# Fitting a helical minibinder to a mycobacterial enzyme

Our target is cyclopropane-fatty-acyl-phospholipid synthase from Mycobacterium: MRIQGWEQFDEPVDRIVSLGAFEHFADGAGDAGYERYATFFKKYYDLLPDDGRMLLHTIVVPNAEEGKAMGLKVNMTLLRFISFILKEIYPGGKLPQVDLVDKYATDAGFKIERHHFIGKNYVPTLTAWGDALEAHKEEAIALKGQETYDIYLKYLRGCSDLFRDGYTNVCQFTMVK

We start from this 63-residue minibinder: SLFYHNDEALEDMDDEEIENYAYFLLMEMVLDSLFNGYEFTDEEVKERVEEEIEAIKEWKKNR

Co-folded model of the target and the binder:
Amino acid sequence: MRIQGWEQFDEPVDRIVSLGAFEHFADGAGDAGYERYATFFKKYYDLLPDDGRMLLHTIVVPNAEEGKAMGLKVNMTLLRFISFILKEIYPGGKLPQVDLVDKYATDAGFKIERHHFIGKNYVPTLTAWGDALEAHKEEAIALKGQETYDIYLKYLRGCSDLFRDGYTNVCQFTMVK
Amino acid sequence: SLFYHNDEALEDMDDEEIENYAYFLLMEMVLDSLFNGYEFTDEEVKERVEEEIEAIKEWKKNR
């Protein structure tokens, strides 16, 4: 993940799984993807010392119950935008839900000590990048072409809105043995 | 059906809330399918949303 933001770690940890890494660990389809999550957490549980701590840092999305509680609206326009992101910007990425991460970590033996949400920290950066790209539109088109300009402007504006409104977030999970 | 069984979350939804919840369930499905190499068309998504709407309404009716 190339989204700039505040990745601050305020607790001592033995291992850090960084933003952009976890989203690509679950290779495979359907139930096989779940098996890869289980394998991932078991691997790190076994690698850590007995009092070990892991910080997992990933983009997350709300589940339907969380979305209802937050008052979020989902329609075809939003689904098309998210599909666009995953096809054009992050092919092969998976955006996990918090409860999915919690489930597989606890099944492997971890206890979840903390969820720390920092997604709103990404909004000013994405907005500023969108403003800069648009302010230099003709130059950007001359360098990379109209299609590339349109793709990245759409991405920057849409992602800023997603983080602002809570359709995406960034969660730092503190996991202990 | 893609919706999870959580009686308290579902019990008081009106028709607009049911439609929105169904779209949210489909968002999860769309994300998982792209990860697994399958891209739903818009028409497929709309068909699956309607299926989820009907499933939720039937569940409520049988409560």

The site combines greasy target residues, such as V74, L79, I82 and L86, with exposed loop backbone and several lysines. The binder lays its second helix across this surface, while its third helix meets target M76 and R80. Every structure and binding effect here is computed, with none measured at the bench.

Each round edits the parent, meaning the best design so far, and edits carry forward only when the variant beats it.

## Along the second helix

We begin with L25->V and D32->Y. Binder L25 rests on target A64, and binder D32 forms a salt bridge with target K94. In predicted binding, the advantage goes to the parent. The variant has no reliable pose. Losing the charge pair could hurt, as could valine's poorer fit to a helix, but we cannot separate the two.

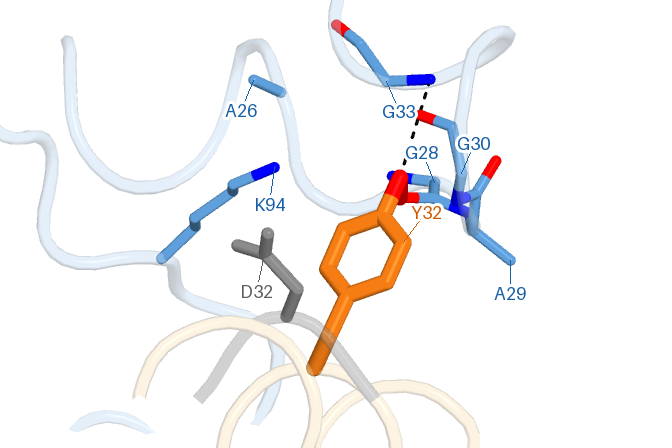
D32->Y, with the old side chain in gray, the new one in orange, and target residues including A26, G33 and K94 in blue. The close-ups each come from a single predicted structure, whose polar contacts are dashed; some don't hold up in repeat predictions, and the text doesn't count them.

Next comes Y21->R, at a tyrosine lying against target A64, E65 and K68. With this edit, predicted affinity falls. The binder's placement is uncertain, but arginine plausibly gives up a flat packing surface while bringing positive charge near target K68.

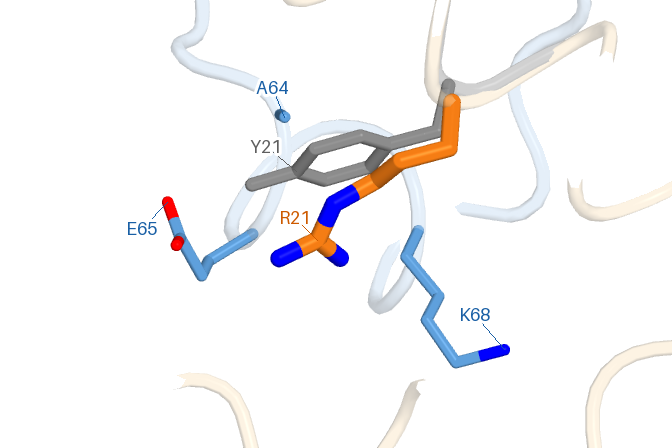
Y21->R beside target A64, E65 and K68.

Now take N20->Y. The asparagine hydrogen-bonds to the backbone of target L72 and V74 and touches target K73. Swapped into the parent, tyrosine severely impairs modelled binding. No dependable pose emerges; a bulky ring probably cannot reproduce the bonds that a small amide makes to this loop.

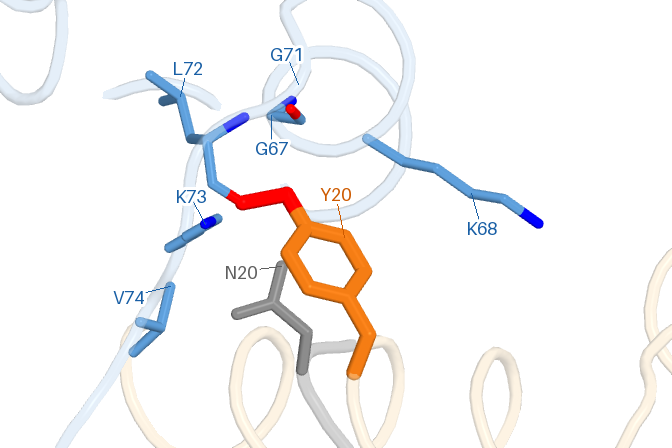
N20->Y at the target loop containing L72, K73 and V74.

This round pairs N6->Q with F35->Y. Binder N6, in a loop, only grazes target E65, while binder F35 sits against target A26, D27 and K94. Once both edits are made, the binder is expected to grip about as tightly as the parent, so neither is kept. Binder Q6 finds no lasting contact. Binder Y35 gains a hydrogen bond to target A26's backbone, and binder E28 one to target Y34, but binder N36 loses its bond to target G30. These changes may cancel.

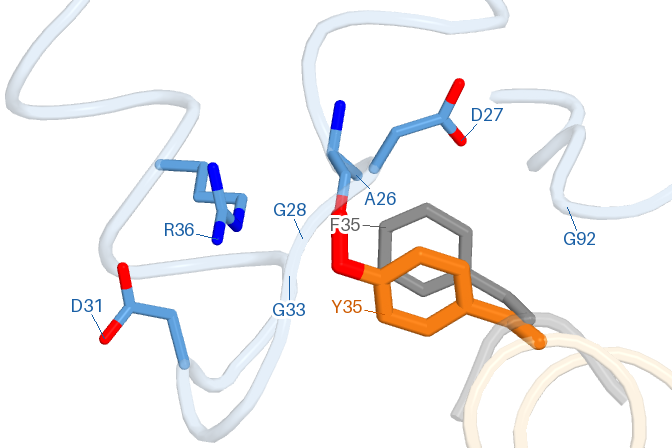
F35->Y among target residues including A26, D27 and G92.

## Charged edges and the surface around target V74

E39->K reverses the charge of a binder loop residue that forms a salt bridge with target K87. Between variant and parent, the prediction favors the parent. We have no trustworthy pose, though repulsion between the two lysines is a reasonable guess.

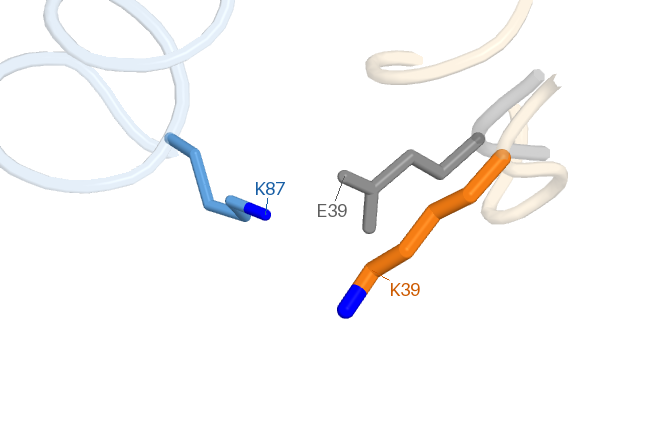
E39->K next to target K87.

Back on the second helix, we try E16->I with L26->P. Binder E16 pairs with the charge of target K73, while binder L26 has no regular partner on the target. With these edits, computed affinity falls sharply, and the pose is unresolved. Proline could disrupt the helix that carries most of the interface, although the lost salt bridge may contribute.

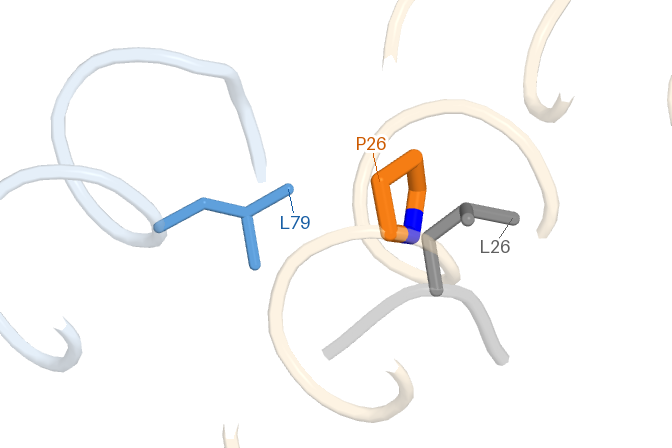
L26->P near target L79, with the variant laid onto the parent's pose.

N20->L and D32->Q replace the binder's links to the backbone of target L72 and V74 and to the charge of target K94. Introduced together, they greatly weaken predicted binding and leave no clear pose. Leucine's side chain cannot hydrogen-bond, which fits the idea that binder position 20 needs its amide, but neutralizing position 32 could also matter.

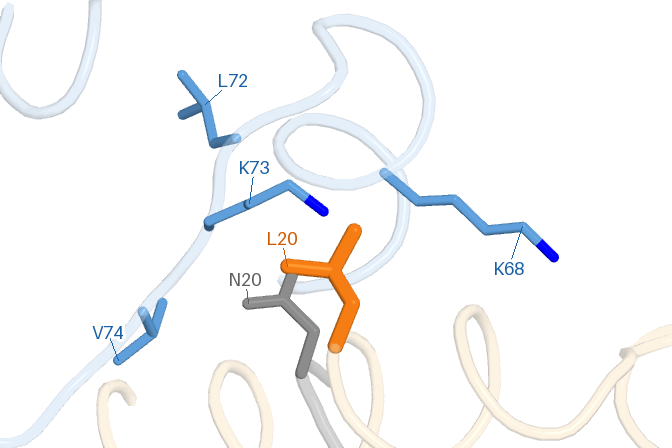
N20->L beside target K68, L72, K73 and V74.

Consider F24->Q. This ring sits in the second helix, surrounded by target P62, N63, A64, G67, L72 and V74. Once the edit is made, the binder is predicted to hold far more loosely than the parent. It cannot be placed reliably, and the likely cost is burying a polar amide against a largely nonpolar patch.

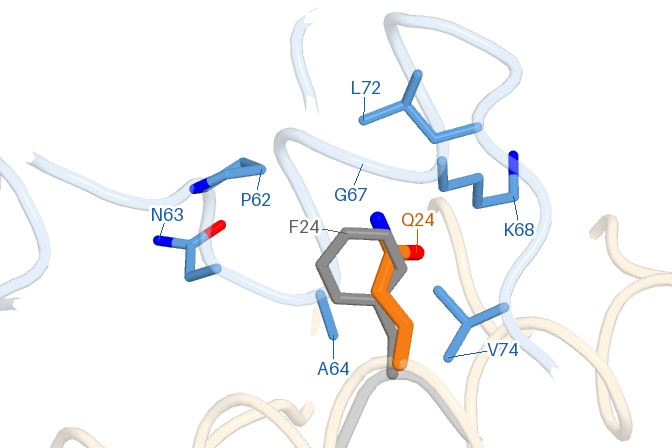
F24->Q overlaid on the parent's pose, near target residues including A64, G67 and V74.

Further along the helix, F35->L removes the ring touching target A26, D27 and K94. Against the parent, predicted binding is a tie, and the phenylalanine stays. Leucine settles against target G92, G93 and K94, suggesting that these loops accommodate several kinds of sizable side chain.

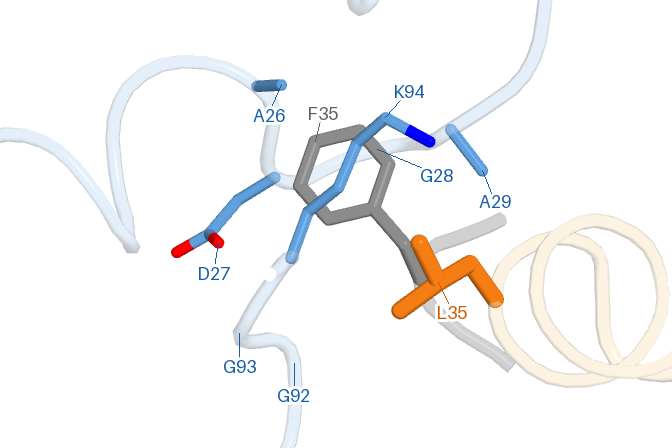
F35->L with target residues including A26, G92, G93 and K94.

F24->L returns us to the ring nestled between target P62 and V74. With this edit, predicted affinity rises substantially, and the variant becomes the parent. Leucine contacts target A64, G67, K68 and V74, and binder L31 now reaches target V61. Perhaps a smaller side chain that is still hydrophobic lets the helix seat better. Notice that the gain comes despite losses, including binder E16's salt bridge to target K73 and binder N36's bond to target G30.

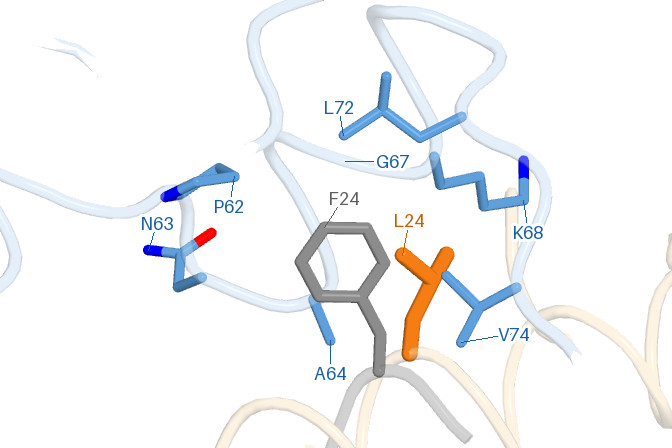
F24->L amid target residues including A64, G67, K68 and V74.

## The middle of the contact face

Now we combine M27->R and L31->I. Binder M27 lies on target V74, L79 and I82, and binder L31 on target V61 and L86. Swapped into the parent, the pair badly impairs computed binding. There is no convincing pose to inspect. A charge among those greasy residues is a plausible cause, but this round does not isolate it.

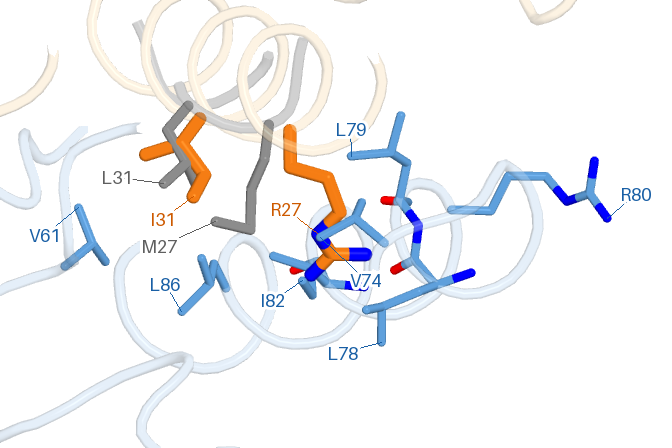
M27->R and L31->I laid onto the parent's pose, near target residues including V61, L79, I82 and L86.

L31->I appears again, this time with L34->H. Binder L31 touches target V61 and L86, and binder L34 touches target S83 and K87. Once both edits are made, the binder is expected to grip more tightly, and both carry forward. Binder I31 adds target I82 to its contacts, and binder H34 hydrogen-bonds to target L86's backbone. Either could explain the gain. Binder E39 loses its salt bridge to target K87, so that pairing appears dispensable.

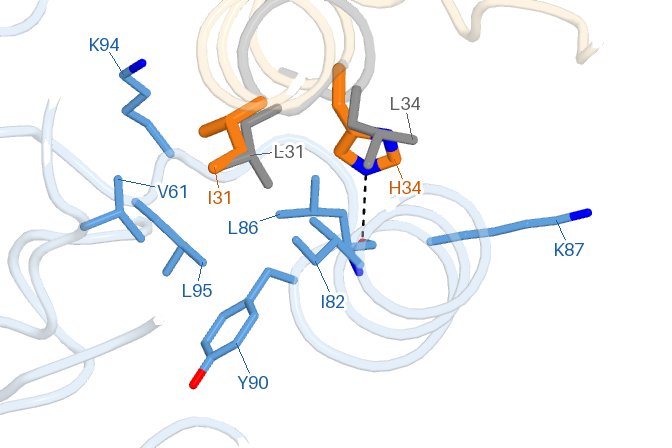
L31->I and L34->H with target residues including V61, I82, L86 and K87.

Next are M27->R and E28->D. The methionine still lies on target V74, L79 and I82; the glutamate touches target N63 and A64, bonding to the latter's backbone. In the predicted comparison, the parent wins by a wide margin, and the variant's pose is uncertain. Arginine is again suspect, but aspartate may also be too short to keep the backbone bond.

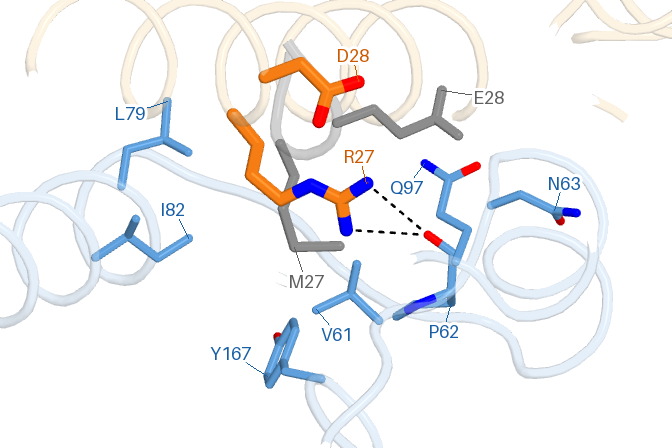
M27->R and E28->D near target residues including P62, N63, L79 and I82.

What about E28->R alone, replacing that same contact with target N63 and A64? With this edit, modelled affinity drops. Arginine forms a salt bridge with target D31, bonds to target Y34 and touches target V61. The pose shifts, bringing binder L2 and F3 against target D31, while binder N20 loses both backbone bonds and binder Y21 leaves target K68. The new contacts apparently fail to repay those losses.

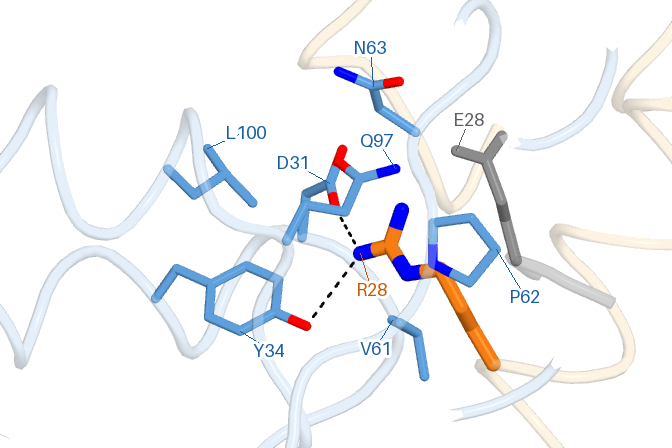
E28->R with target residues including D31, Y34 and V61.

L10->D and L24->N alter two binder helices. L10, in the first, leans on target K68; L24, in the second, meets target A64, G67, K68 and V74. Put into the parent, these edits strongly impair predicted binding. Binder D10 only brushes target K68. Binder N24 bonds to target L72's backbone but no longer packs against target K68 or V74. As with glutamine, polarity at position 24 looks costly, though either edit could contribute.

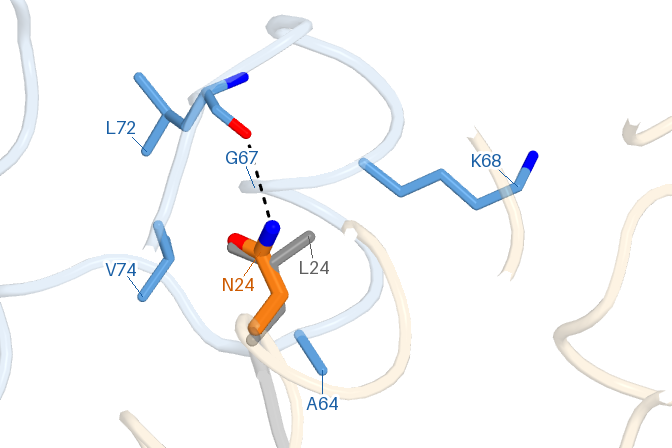
L24->N beside target A64, G67, K68, L72 and V74.

V30->I enlarges a second-helix residue that only skims target S83 and L86. Once it is made, the binder is predicted to hold more tightly, giving us a new parent. Isoleucine reaches target L79. Binder H34 gains bonds to the backbone of target Y90 and G92, and binder F35 meets target Y34, although binder M27 leaves target V74 and binder H34 leaves target K87. The extra carbon probably fills a gap and adjusts how the helix sits.

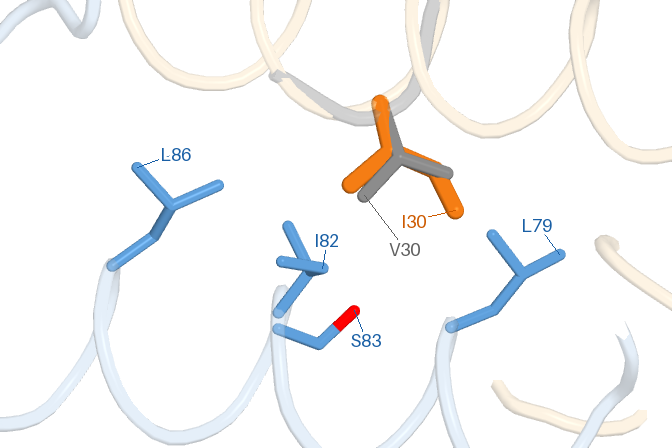
V30->I facing target L79, I82, S83 and L86.

## The flanks and the surface near target A64

D7->P sits in the binder's first helix, where the aspartate makes no sustained contact with the target. Variant versus parent is a predicted draw, so the parent stands. Proline makes no lasting contact either, and is presumably tolerated because it lies away from the binding face.

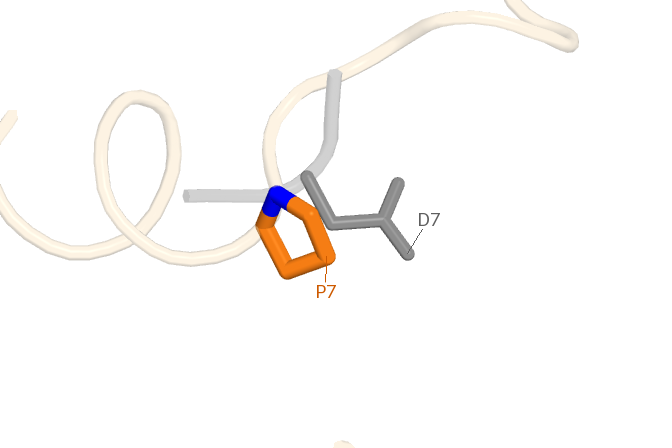
D7->P, with no target residue close enough to be drawn.

N36->F replaces a second-helix asparagine that now bonds to target G33's backbone. With this edit, computed affinity stays about where it was, and we keep the asparagine. The ring rests on target G30 and Y34, and binder H5 picks up target E65. New packing may simply offset the lost bond.

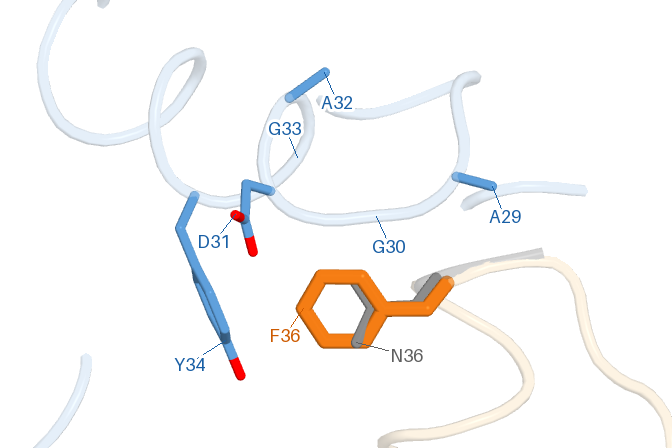
N36->F alongside target residues including G30, G33 and Y34.

Now M13->L accompanies E28->D. Binder M13, in a loop, touches target K68; binder E28 touches target N63 and bonds to target A64's backbone. Swapped into the parent, the pair sharply reduces predicted binding, with no well-defined pose. Aspartate's short reach is again a candidate, but it has never been tested alone.

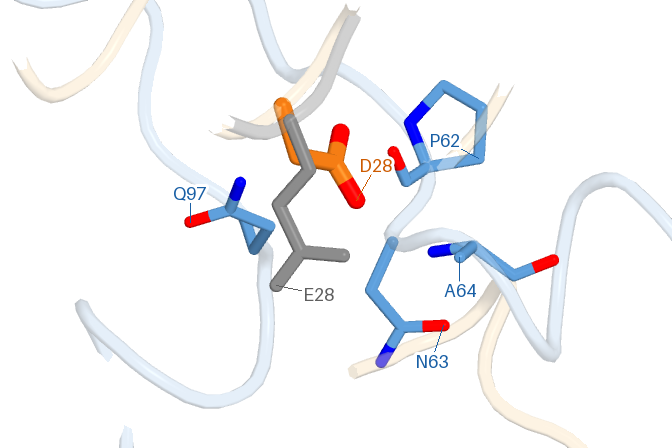
E28->D superimposed on the parent's pose, beside target P62, N63, A64 and Q97.

## The interface as a whole

The best design carries F24->L, V30->I, L31->I and L34->H, and is predicted to bind far better than the start, in a confidently modelled pose.

Here is its sequence: SLFYHNDEALEDMDDEEIENYAYLLLMEMIIDSHFNGYEFTDEEVKERVEEEIEAIKEWKKNR

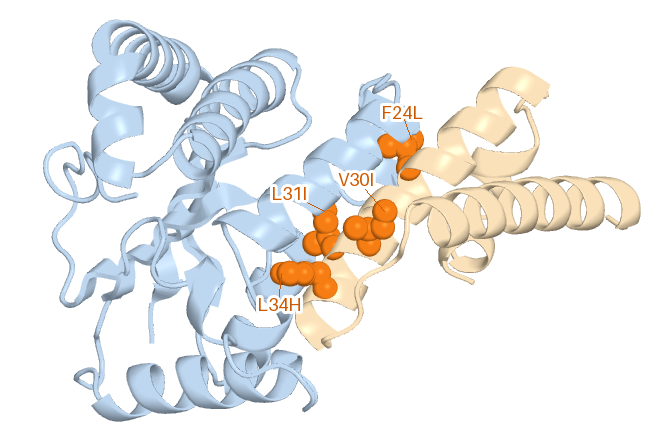
The whole final complex, with the target in pale blue, the binder in pale orange, and side chains that differ from the start as orange spheres.

So what does this target want? The predictions favor an unbroken second helix with a closely fitted hydrophobic face. On the binder, that means leucine at 24, isoleucine at 30, and retaining Y21 and probably M27. They also favor isoleucine at 31 together with histidine at 34, a pair that combines packing with hydrogen bonds to the target's backbone.

Around that face, they favor keeping the binder's polar anchors: N20 for the backbone of target L72 and V74, E28 for that of target A64, and, less certainly, D32 for target K94. Binder positions 35 and 36 tolerate the sizable side chains tried there. Binder Y23 and the third helix stay in contact around target M76, but their preferences are untested.

Finally, the predictions argue against a polar residue at binder position 24, a bulky ring at 20, and positive charge at 21, 28 or 39. Proline at 26, arginine at 27 and aspartate at 28 also look unfavorable, though that evidence comes only from paired edits.